Student: The nanobody covers a patch of strands and adjoining loops on its target, a DUF7683 domain-containing protein from Bacteroidota.

The target is: METEVQRLISWFDKETDSLISEYNIEVLISLDELKTIFDPYPDDPLMYMVYDISPEIGVSLNKYFPFSFDFEKYSYQLDCFTAGT

The starting nanobody is: QVQLQESGGGLVQAGGSLRLSCAASGRTFSLYNMGWFRQAPGKEREFVAAIDSSGDSTYDADSVKGRFAISRDNAKNTVYLQMNSLKPEDTAVYYCAAARLDIEALISGIANYWGQGTQVTVSS

The two are predicted to dock like this:
Amino acid sequence: METEVQRLISWFDKETDSLISEYNIEVLISLDELKTIFDPYPDDPLMYMVYDISPEIGVSLNKYFPFSFDFEKYSYQLDCFTAGT
Amino acid sequence: QVQLQESGGGLVQAGGSLRLSCAASGRTFSLYNMGWFRQAPGKEREFVAAIDSSGDSTYDADSVKGRFAISRDNAKNTVYLQMNSLKPEDTAVYYCAAARLDIEALISGIANYWGQGTQVTVSS
Repeated sequence: METEVQRLISWFDKETDSLISEYNIEVLISLDELKTIFDPYPDDPLMYMVYDISPEIGVSLNKYFPFSFDFEKYSYQLDCFTAGT
Repeated sequence: QVQLQESGGGLVQAGGSLRLSCAASGRTFSLYNMGWFRQAPGKEREFVAAIDSSGDSTYDADSVKGRFAISRDNAKNTVYLQMNSLKPEDTAVYYCAAARLDIEALISGIANYWGQGTQVTVSS
């Protein structure tokens, strides 16, 4: 049974660990495409857990949508939350 | 980012009590519903207790109702599981979980973050 979620990129200041912003990518890339890029944990086939975005993963994501990463200043994660309630 | 670290596990005699703690790091603790799960050897992970992000509502599995109490202290970024009247069948690894998901999804075992677990062993 699937739970309705919205997928997003979250990024954090590397010095303060403060959330800078979130960018909803639900309509930009499918779960199947995300699975190809992130190789989900065996226990998390629907990618409900948080996944770190490395520079290599950032390049792969940019094949699907434009996004300006600055890995020197920020750490990035793929996350999800319950949509529209 | 949220990182979860459980503590407070150990060996205790049947009828005894333990309090588990789960320290959460990160600025977003107050946004998360929190839960405790447990897994005994050879069994699937099962829900124990959950608390909503505000702390106003708590949920308990039937097997622990009246014996375990979940609570949270948002000032300390910590969630607790008070375990009383412990039984040998409570022996398990206990996991903390955090979710920006519906509380029903968390109760079903879906979460954004999981801790590494702390062992609780109840001797007869």

Tutor: CDR3 supplies most of the contacts. Every structure and outcome here is computed, not measured. Numbering is sequential along each chain, without an antibody scheme. Replacements are in the nanobody, and each mutant is compared with the reference, the best design so far.

Student: What about R27D, L101I and E104S? R27 in CDR1 grazes target F12 and D17; in CDR3, L101 lies against target F81 and E104 has no lasting partner.

Tutor: The mutant scores far above the start and becomes the reference. D27 hydrogen-bonds to target S18 and the L19 backbone, while I101 nestles against target V5, Y48 and C80. S104 stays free. Both new sets of contacts may help, but their effects aren't separated.

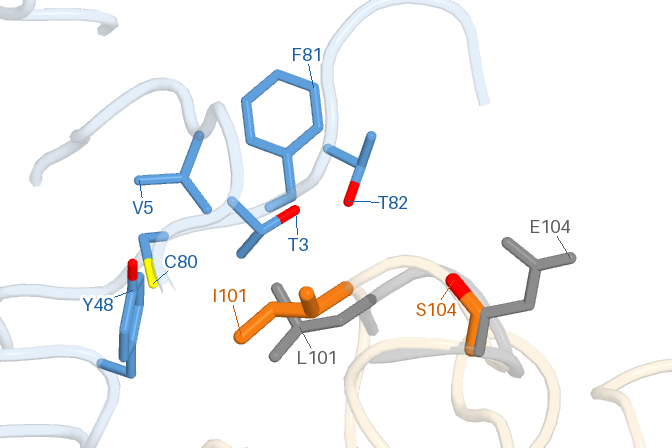
L101I and E104S near target V5, Y48, C80 and F81, with old side chains gray, new ones orange and target residues blue. Here and below, any dashes link polar atoms that lie close in one sampled model; the discussion ignores those that don't recur across predictions.

Student: And R100E with S108M, in CDR3? R100 forms a salt bridge with target E22, leans on F81 and pairs backbones with T82. S108 brushes target M1.

Tutor: The calculation strongly disfavors them, finding no reliable placement. Glutamate may repel target E22, though S108M could contribute.

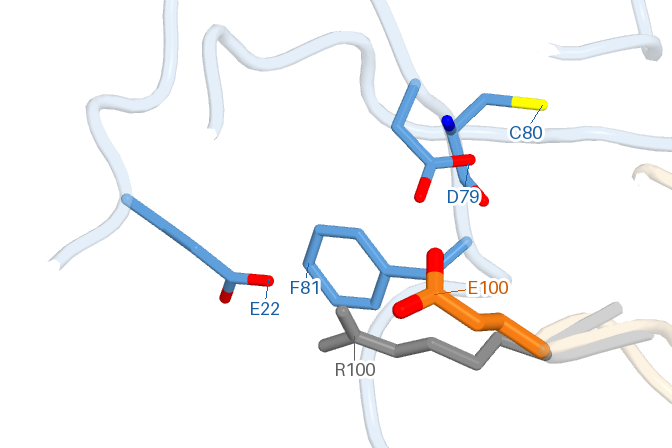
R100E overlaid on the reference pose, near target E22 and F81.

Student: T28N, R100H and I110L? Besides that arginine, these replace CDR1's contact with target L19 and a CDR3 contact with target Y48.

Tutor: They score far below the reference, with no dependable pose. Histidine, shorter and mostly neutral, probably cannot keep the salt bridge, but all three are suspects.

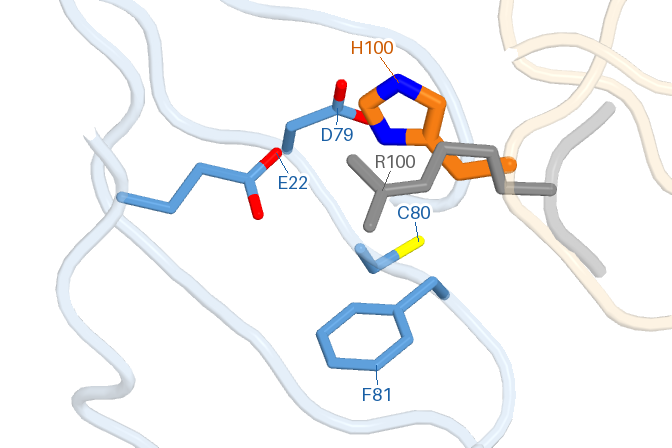
R100H near target E22 and F81.

Student: D102T? This CDR3 aspartate rests on target T82 and makes a backbone hydrogen bond to it.

Tutor: It is heavily disfavored. The bond survives, but the packing on T82 goes, and nanobody I101 leaves target Y48 and C80. Branched threonine may distort the loop.

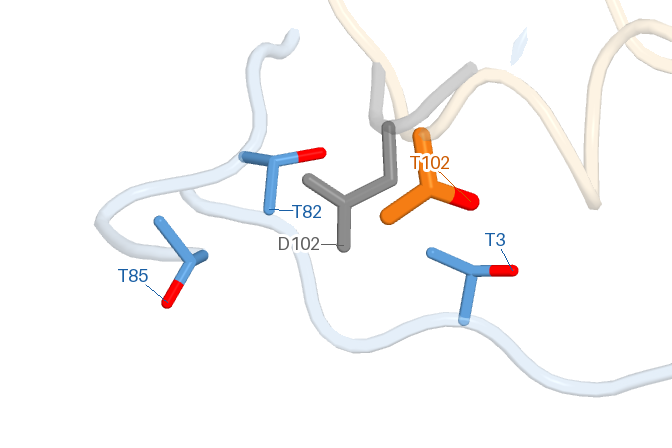
D102T near target T3, T82 and T85.

Student: Y113L, at CDR3's end? The tyrosine sits against target V50 and hydrogen-bonds to Q77.

Tutor: It scores about level, so the reference stays. Leucine still covers V50, while target Q77 loses the bond and its contact with nanobody Q1. Hydrophobic contact apparently suffices here.

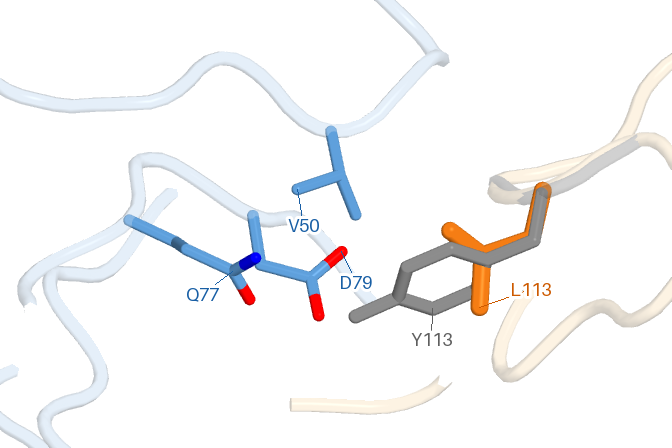
Y113L near target V50, Q77 and D79.

Student: R100T with N112D? R100 pairs with target E22; N112 in CDR3 hydrogen-bonds to target D79 and the backbones of Y48, V50 and C80.

Tutor: The pair scores far lower, and its placement is uncertain. Losing a positive charge and adding a negative one probably suits this acidic patch poorly.

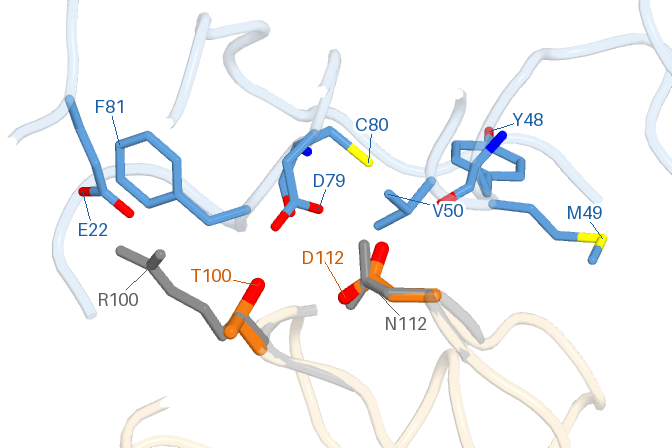
R100T and N112D overlaid on the reference pose, near target E22, Y48, D79 and C80.

Student: A111I? That CDR3 alanine only skims target Y48 and M49.

Tutor: The calculation strongly disfavors it. Isoleucine gains no contact, and nanobody I101 slips off target Y48 and C80. Extra bulk may disturb the loop.

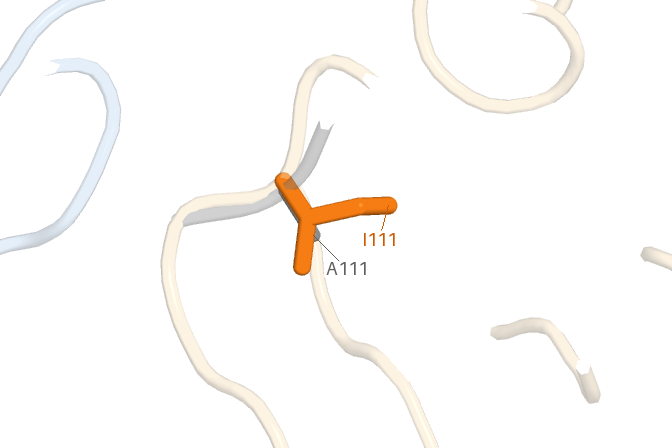
A111I, with no target residue close enough to draw.

Student: D27E, A105P and Y113D? D27 bonds to target S18 and L19, A105 in CDR3 touches target T3, and Y113 meets target V50 and Q77.

Tutor: Together they score far below the reference, without a credible pose. Glutamate may overreach, proline constrains the backbone, and aspartate suits valine poorly; any could be responsible.

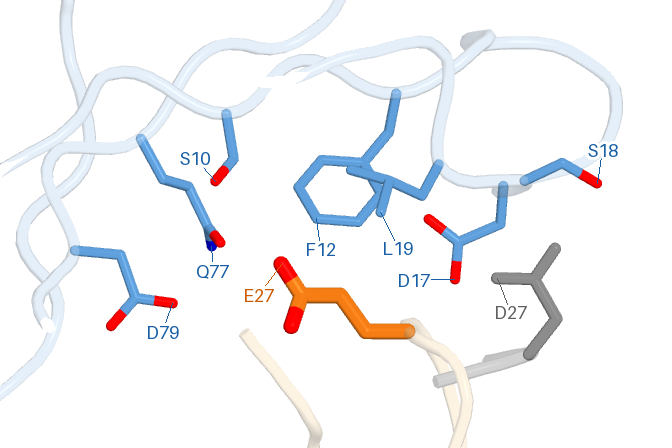
D27E overlaid on the reference pose, near target D17, S18 and L19.

Student: I101Q, where isoleucine meets target V5, Y48 and C80?

Tutor: It is sharply disfavored, and no trustworthy complex emerges. A polar amide likely fits badly on that hydrophobic patch.

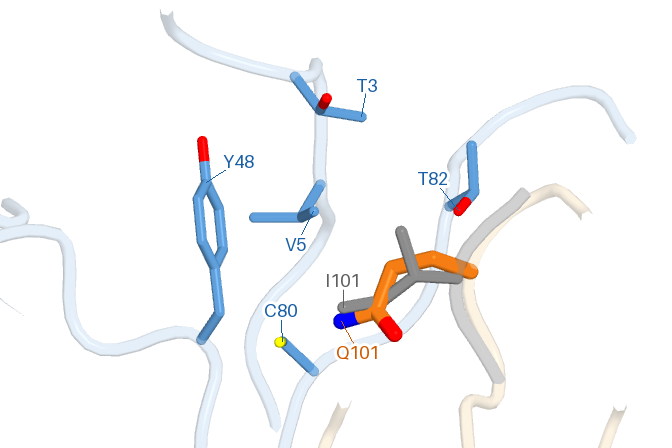
I101Q near target V5, Y48 and C80.

Student: R100S alone, at the contact with target E22, F81 and T82?

Tutor: That scores far lower, with no settled pose. This isolates the arginine's importance, presumably for both its charge and its reach.

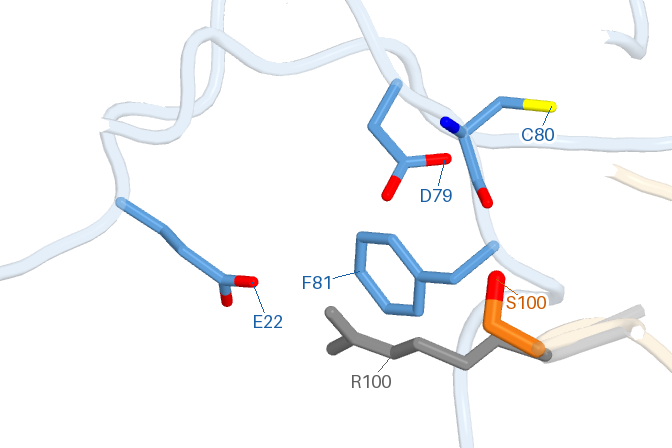
R100S overlaid on the reference pose, near target E22 and F81.

Student: D27L, replacing the partner of target S18 and L19?

Tutor: The calculation disfavors it by a wide margin. Leucine holds no contact, nanobody T28 leaves target L19, and nanobody Q1 leaves target F12 and Q77. New bonds from Q1 to target S75 and Y113 to target D79 don't compensate. Aspartate's hydrogen bonds seem to anchor CDR1.

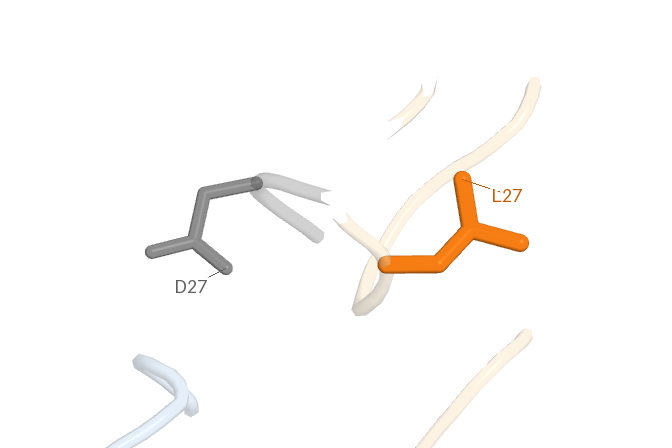
D27L, with the reference overlaid on the new pose and no target residue close enough to draw.

Student: A111Y, at the alanine skimming target Y48 and M49?

Tutor: It scores far below the reference and cannot be placed reliably. As with isoleucine, room may be lacking.

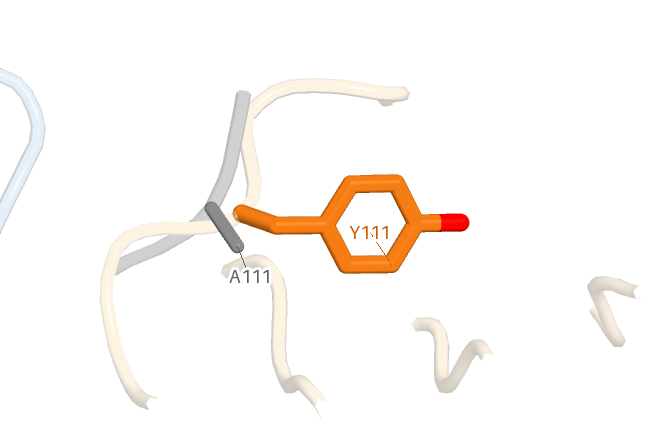
A111Y overlaid on the reference pose, with no target residue close enough to draw.

Student: L106F? This CDR3 leucine has no persistent target contact.

Tutor: It is favored and becomes the reference. Phenylalanine finds no steady partner either, so the contacts don't explain the gain. Nanobody I101 even loses target Y48 and C80, suggesting that this loss alone doesn't explain D102T or A111I.

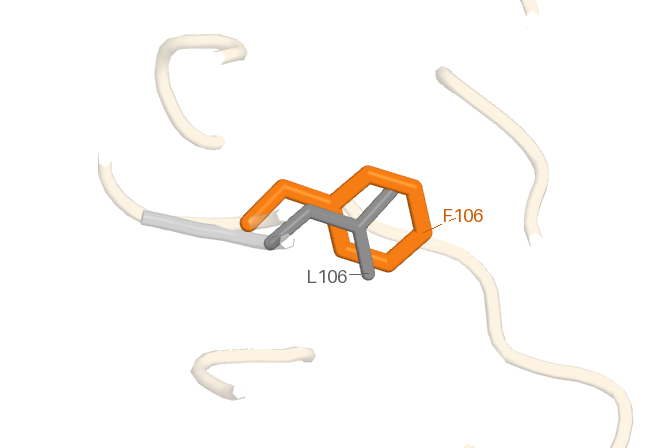
L106F, with no target residue close enough to draw.

Student: N112Q, lengthening the residue that bonds to target Y48, V50, D79 and C80?

Tutor: It is strongly disfavored. Glutamine touches V50 but keeps only the C80 bond, and nanobody framework residue W114 loses target M49. The network apparently needs asparagine's shorter reach.

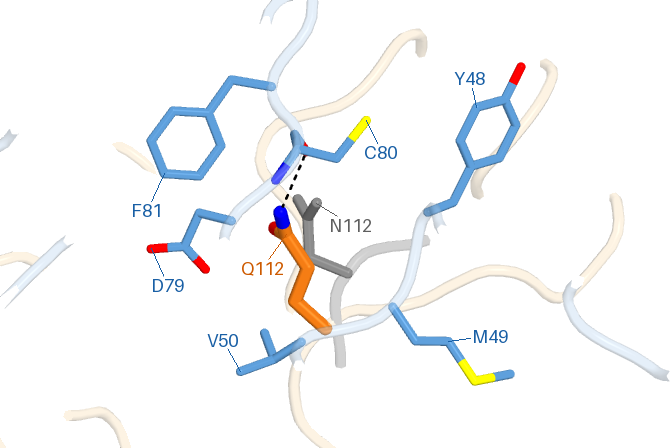
N112Q near target Y48, V50, D79 and C80.

Student: A105G with I110M? Both old residues touch target T3, and I110 also meets target Y48.

Tutor: This mutant scores above the reference and replaces it. M110 keeps both contacts, while the G105 backbone and nanobody S104 hydrogen-bond to T3. Nanobody D102 settles against T3 too, and I101 against target V5. Added flexibility may let the loop fit closer, though neither replacement is isolated.

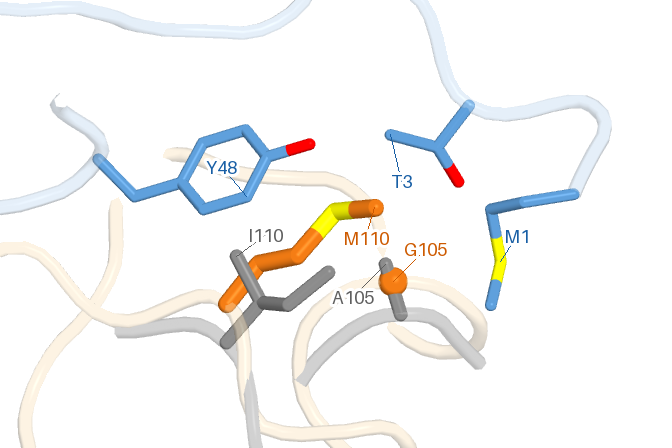
A105G and I110M near target M1, T3 and Y48.

Student: D27N with Y32L, in CDR1? D27 now rests on target S18 and bonds to the L19 backbone; Y32 grazes target D79.

Tutor: They score far below the reference. N27 keeps S18 but loses the bond, L32 has no stable partner, and nanobody Y113 loses its bond to target Q77. Either the missing charge or the missing ring could matter.

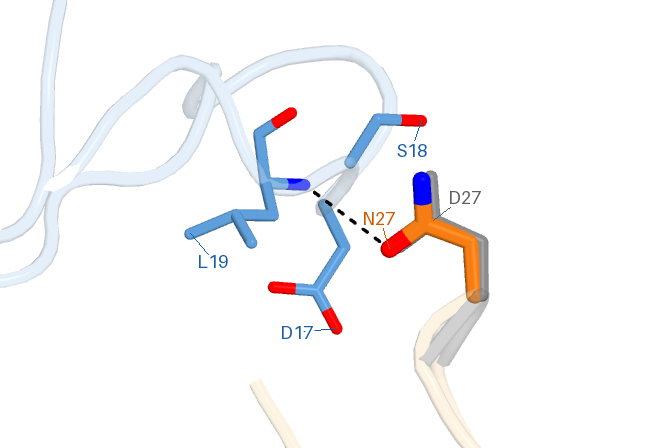
D27N near target D17, S18 and L19.

Student: Which design is best overall?

Tutor: The one carrying R27D, L101I, E104S, A105G, L106F and I110M. It scores far above the start, with a confidently predicted interface.

Its sequence is: QVQLQESGGGLVQAGGSLRLSCAASGDTFSLYNMGWFRQAPGKEREFVAAIDSSGDSTYDADSVKGRFAISRDNAKNTVYLQMNSLKPEDTAVYYCAAARIDISGFISGMANYWGQGTQVTVSS

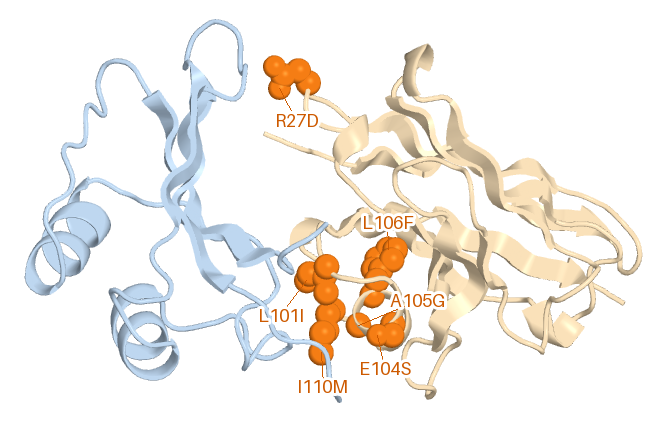
The final complex, with the target pale blue, the nanobody pale orange and side chains differing from the start as orange spheres.

Student: What does this target want from a binder?

Tutor: The predictions favor three polar anchors: arginine at 100 against target E22 and F81, asparagine at 112 for target D79 and the nearby backbone, and aspartate at 27 for target S18 and L19. Around them, they favor hydrophobic side chains: isoleucine at 101 by target V5, methionine at 110 on target Y48, and tyrosine or leucine at 113 on target V50. Aspartate at 102 and small residues at 104 and 105 suit target T3, although the choices at 104, 105 and 110 are supported only in combinations. Phenylalanine at 106 is favored for unclear reasons.

They disfavor bulk at 111, a polar amide at 101, threonine at 102, and changes to the anchors' length or charge, even one as mild as asparagine to glutamine.